# Fitting a minibinder to phosphoribosylglycinamide formyltransferase

A protein surface of loops and short stretches of helix poses a mixed chemical problem. Greasy side chains lie beside charges and exposed backbone groups, and a binder must cover the former without stranding the latter away from water. Here, a 70-residue helical minibinder faced such a site on phosphoribosylglycinamide formyltransferase from Streptococcaceae.

Target: MKKIAVFASGNGSDFQVIAEQFPVEFVFSDHRDAYVLERSKNLGIKSYAFELKEFDDKAAYEEAIVKLLEEHKIDLVCLAGYMKIVGPTLLAAYEGRMINIHPAYLPEFPGAHGIEDAWKAGVDQSGVTIHWVDSGVDTGQVIKQVRVPRLPDDTIESFETRIHEAEYQLYPQVLESLGVGRK

Starting binder: QKSEKEKRREEFLKLAFRFALLLLKGNDEEAKKVVKEMKKKGFEEEFKKEYKNLGQYSASELEDLAKMYR

Every structure and binding outcome here came from computation rather than experiment.

## K48R/A59I

K48R/A59I raised predicted binding over the starting design. The binder's Arg48, on helix 3, gave up lysine's salt bridge to target Asp134 and only grazed Thr139. Binder Ile59 brushed target Asp57, which alanine had not steadily reached, and binder Phe19 gained contact with target Ile85. Added packing may have outweighed the lost charge pair. Both mutations were carried forward.

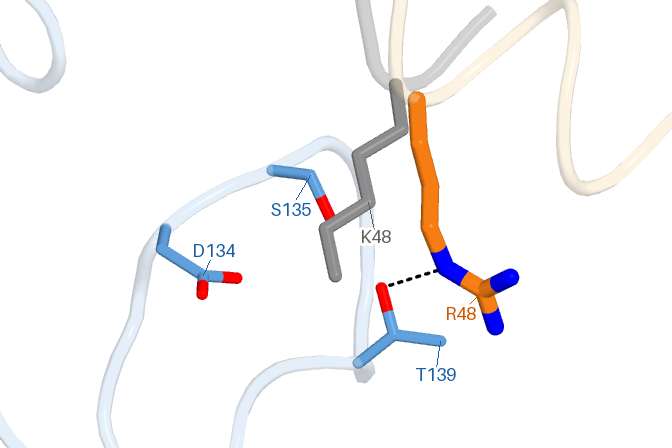
K48R beside target Asp134, Ser135 and Thr139, with the old side chain gray, the new one orange and target residues blue. These views use one predicted model apiece and draw its polar contacts as dashes; the text follows the consensus of the predictions, so the two can differ.

## R48Y/Y51F

Applied to the running best, R48Y/Y51F yielded a looser predicted binder. The new Tyr48 lay against target Asp134 and Ser135. Binder Phe51 kept tyrosine's packing but, lacking a hydroxyl, lost the hydrogen bond to the target's Val86 backbone. That was a plausible cost, although binder Phe19 also left target Ile85.

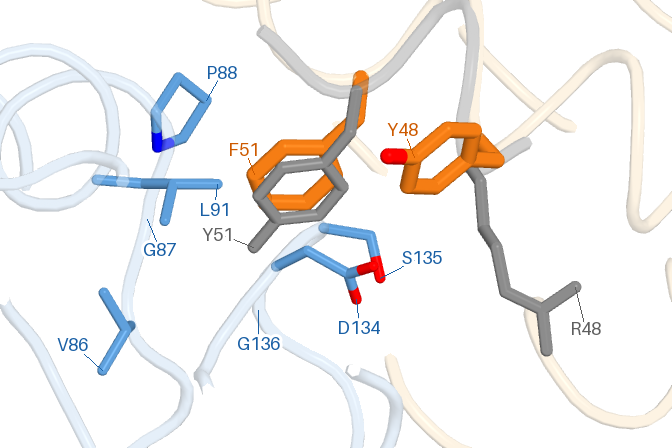
R48Y/Y51F with target Val86, Pro88, Asp134 and Ser135.

## L24Y/I59T

According to the model, L24Y/I59T decreased binding sharply. Binder Tyr24 preserved leucine's contacts with target Lys58 and Ala59, while binder Thr59 formed a hydrogen bond to target Asp57. The binder's Phe19 slipped off target Ile85, but the contacts did not explain so large a drop.

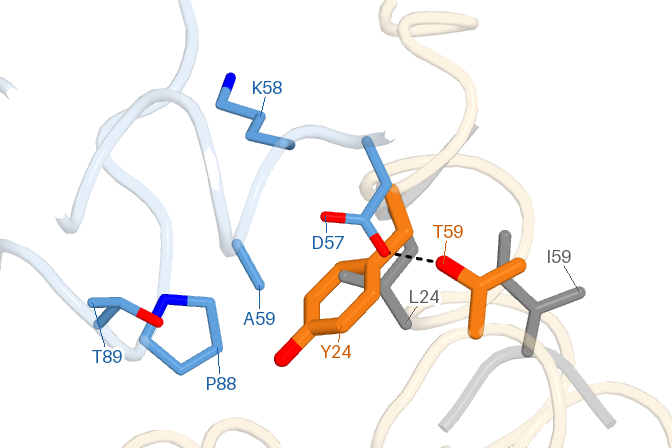
L24Y/I59T near target Asp57, Lys58 and Ala59.

## L24M

Compared with the running best, L24M produced about equivalent predicted binding. On binder helix 1, methionine kept the main-chain hydrogen bond to target Lys58 and the contact with Ala59, and also reached Asp57. One medium-sized nonpolar side chain apparently stood in for another. Leucine stayed.

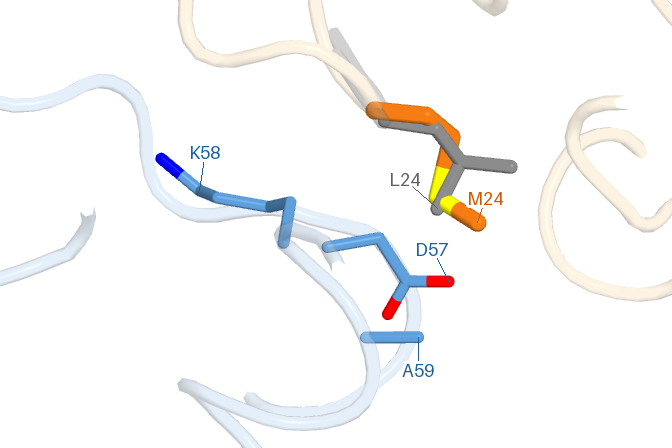
L24M beside target Asp57, Lys58 and Ala59.

## K32R

K32R moved predicted binding up. On binder helix 2, arginine still rested against target Ile85 and added a hydrogen bond to the Met83 backbone, probably helped by its longer reach and forked hydrogen-bonding tip. Binder Leu24 also settled against target Lys58. This design became the running best.

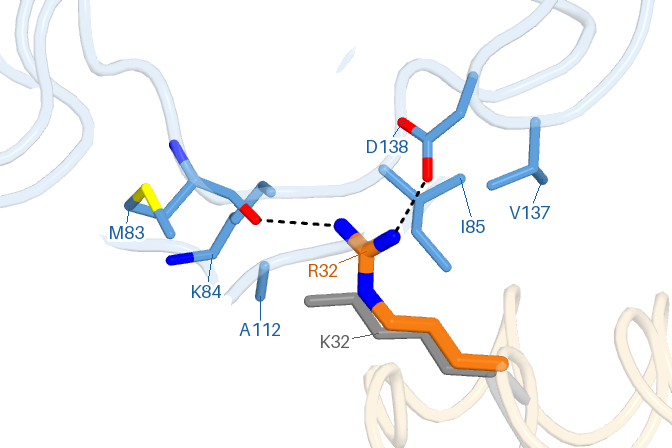
K32R with target Met83, Lys84 and Ile85.

## Y51H/G55Y

Y51H/G55Y yielded a far looser binder in the model. Binder Tyr51 had bonded to the target's Val86 backbone and spanned Gly87, Pro88, Leu91, Gly136 and Val137; histidine reached only Ser135. The new Tyr55 leaned on target Pro88, which glycine had merely skimmed. Binder Leu24 traded its packing against target Lys58 and Ala59 for Pro88, suggesting that the interface had shifted.

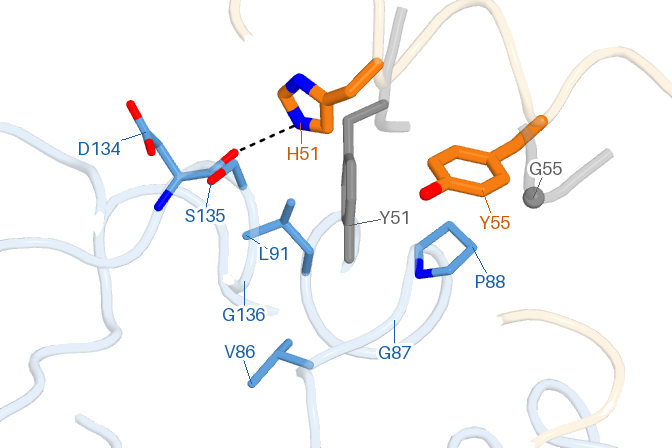
Y51H/G55Y around target Val86, Pro88 and Ser135.

## Y51L

The model indicated that Y51L greatly decreased binding. Leucine touched only target Pro88 and Ser135 and could not hydrogen-bond to Val86. This single mutation suggested that greasiness was not enough: the position seemed to need tyrosine's broad ring and polar tip to bridge the target's loops.

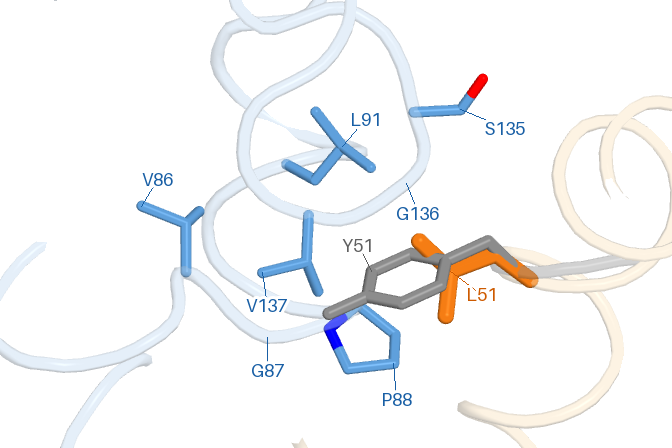
Y51L among target Val86, Pro88, Leu91 and Ser135.

## R32M/V35L

Against the running best, R32M/V35L produced looser predicted binding. Binder Met32 contacted target Ile85 and Val137 but could not donate arginine's hydrogen bond to Met83. Binder Leu35 met target Val137 as valine had, while binder Phe19 lost its hold there, perhaps crowded out.

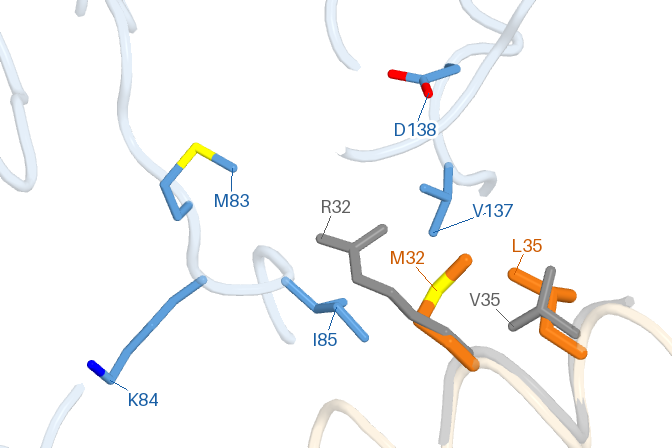
R32M/V35L near target Met83, Ile85 and Val137.

## L24E

L24E sent predicted binding steeply down, and the binder could no longer be placed reliably. Leucine had nestled against target Asp57, Lys58 and Ala59. Glutamate would bring a partly buried negative charge close to that aspartate, a likely penalty despite the neighboring lysine.

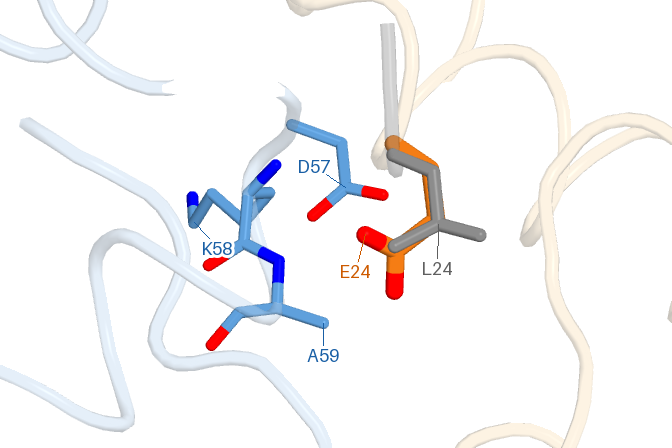
L24E laid onto the earlier design's pose, beside target Asp57, Lys58 and Ala59.

## F19I/K39E

F19I/K39E yielded a much weaker predicted binder. The binder's Phe19 had covered target Ile85 and Val137, whereas the shorter isoleucine made no lasting contact. Binder Glu39 grazed target Thr139, replacing a largely unengaged lysine, and binder Arg32 lost its bond to target Met83. Uncovering the hydrophobic patch probably hurt, though the charge reversal may have contributed.

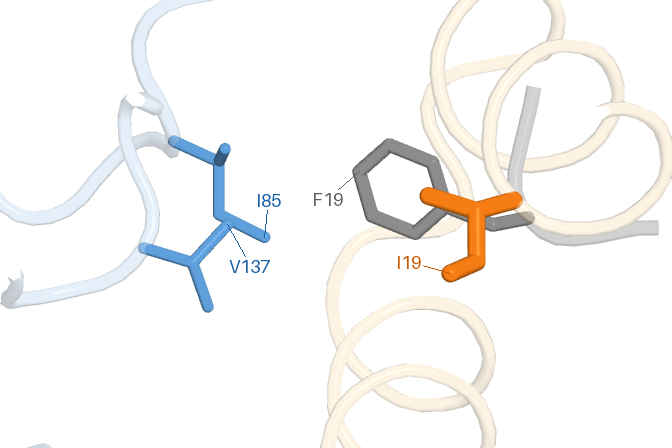
F19I opposite target Ile85 and Val137.

## D28F/K39I

In the model, D28F/K39I decreased binding severely and left no trustworthy bound arrangement. Binder Asp28 had formed a salt bridge with target Lys58 and a hydrogen bond to the Ile85 backbone, neither possible for phenylalanine's side chain. Binder Lys39 had no regular partner, making D28F the likelier, though unproven, cause.

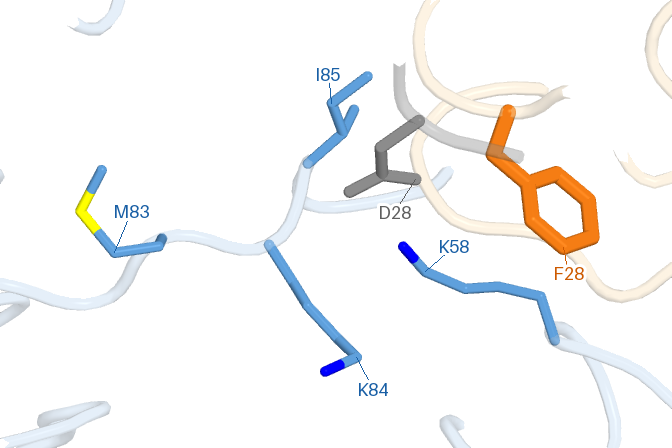
D28F overlaid on the earlier pose, near target Lys58 and Ile85.

## D28Y/Y51V

Relative to the running best, D28Y/Y51V produced far looser computed binding, with the binder's position uncertain. The mutations removed side chains that bonded to the target backbone at neighboring Ile85 and Val86. Either loss might have unseated the binder.

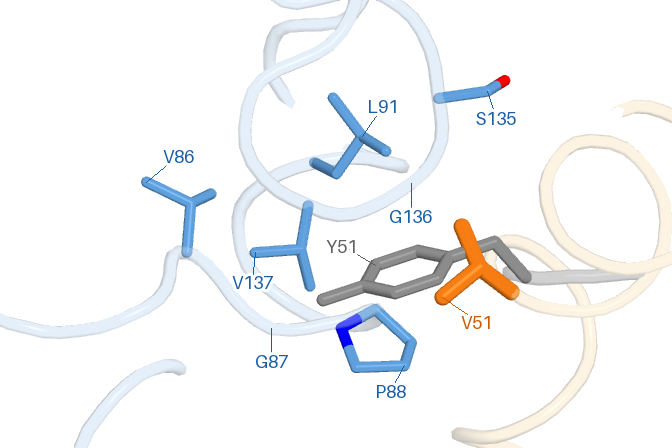
Y51V superimposed on the earlier pose, with target Val86, Pro88 and Leu91.

## R32E/F47I

With R32E/F47I, predicted binding went down. Binder Glu32 lost the bond to target Met83 and only skimmed Ile85, Gly111 and Ala112; a carboxylate cannot replace arginine as a hydrogen-bond donor. Binder Ile47, like phenylalanine, made only glancing contact around target Val137. A new bond from binder Lys39 to that valine's backbone evidently did not compensate.

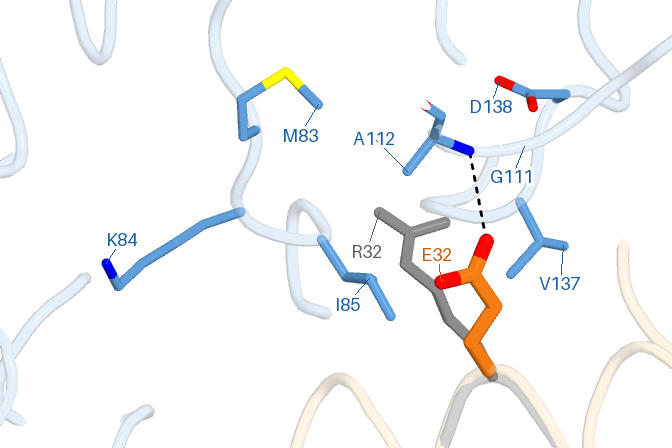
R32E with target Met83, Ile85, Gly111 and Ala112.

## L24I/K52Y

L24I/K52Y yielded a looser modelled binder. Binder Tyr52 exchanged lysine's salt bridge to target Glu95 for a hydrogen bond and spread beyond Ala92 onto Pro88 and Leu91. Binder Ile24 kept its main-chain bond but stopped packing against target Lys58 and Ala59. Isoleucine's branch near the backbone may have fitted poorly, though neither mutation was tested alone.

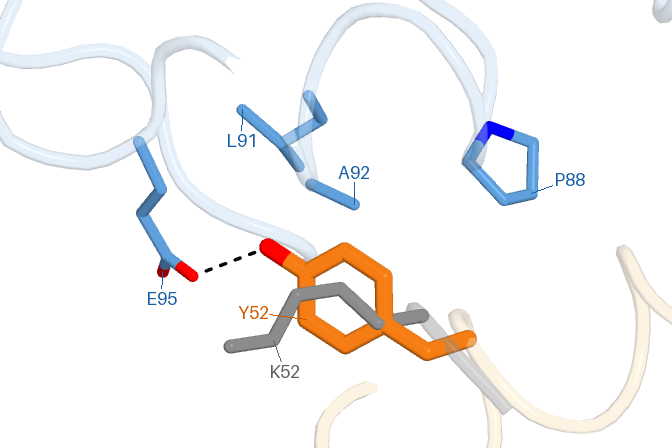
K52Y beside target Pro88, Leu91, Ala92 and Glu95.

## L24M/K52I

According to the model, L24M/K52I increased binding. Binder Ile52 abandoned target Glu95 and touched only Ala92, a suitable nonpolar partner. Binder Met24 lay against target Asp57 and Ala59, and binder Ile59 closed onto that aspartate.

Since L24M had been neutral in an earlier background, K52I or the combination probably helped. The contacts did not fully explain the gain: binder Asp28 lost its salt bridge to target Lys58, and binder Arg32 its bond to target Met83. Both mutations were kept.

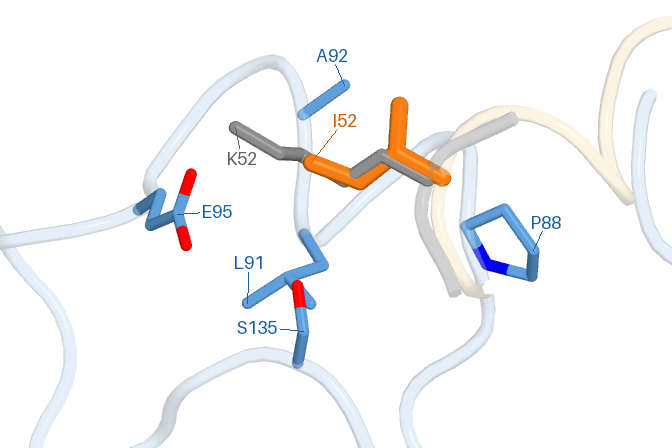
K52I near target Ala92 and Glu95.

## L23Q/D28H

Compared with the new running best, L23Q/D28H produced much looser predicted binding and no dependable complex. Glutamine put a polar amide where binder Leu23 had covered target Lys58 and Ile85. Histidine replaced the aspartate that still bonded to the target's Ile85 backbone, so both mutations probably disturbed the same patch.

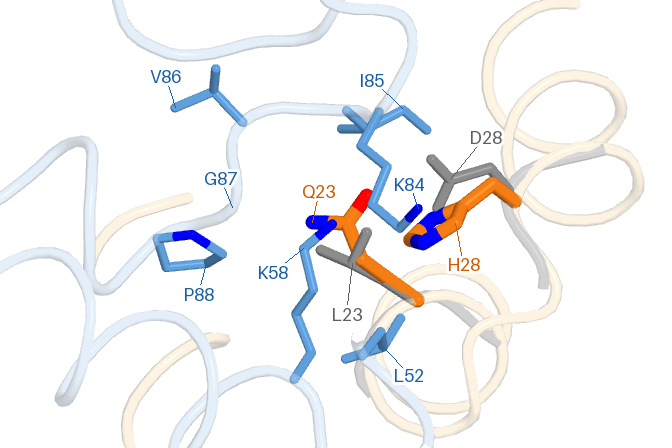
L23Q/D28H laid onto the earlier pose, around target Lys58 and Ile85.

## M24E/F47L

M24E/F47L drove predicted binding far down, leaving the binder's placement unresolved. Glutamate again replaced a nonpolar side chain beside target Asp57, echoing L24E. Removing the binder's Phe47 ring, which by then rested on target Gly136 and Val137, may have added to the cost.

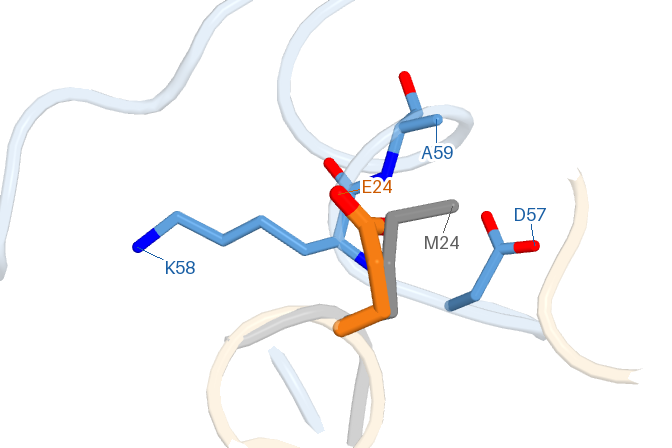
M24E overlaid on the earlier pose, with target Asp57, Lys58 and Ala59.

## The final design: L24M/K32R/K48R/K52I/A59I

The best design overall carried these five mutations. It was predicted to bind far better than the start, with a confidently modelled interface.

Final binder: QKSEKEKRREEFLKLAFRFALLLMKGNDEEARKVVKEMKKKGFEEEFRKEYINLGQYSISELEDLAKMYR

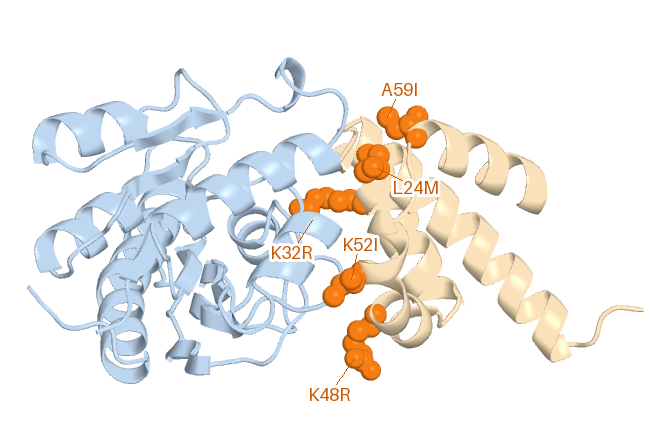
The final complex, with the target pale blue, the binder pale orange and side chains that differ from the start as orange spheres.

## What this target wants from a binder

The predictions favored hydrogen bonds to the target's backbone, surrounded by nonpolar packing. Binder Tyr51 bonded to target Val86 while its ring bridged the loops, and binder Asp28 bonded to target Ile85. Every design replacing either fared worse, although Asp28 was never changed alone.

Beside the target's Asp57 to Ala59 stretch, binder position 24 suited leucine or methionine. Binder Phe19, Leu23, Val35 and Phe47 covered the hydrophobic patch at target Ile85 and Val137, though the case for each rested on paired mutations. Arginine was favored at binder position 32, where it finally paired with target Asp138, and isoleucine at 52 accompanied a gain opposite target Ala92.

The predictions argued against glutamate at binder position 24, rings at 28 and smaller side chains at 19 or 51. Salt bridges from binder positions 48 and 52 appeared expendable, so the modelled priority was to preserve the backbone hydrogen bonds and the close nonpolar fit around them.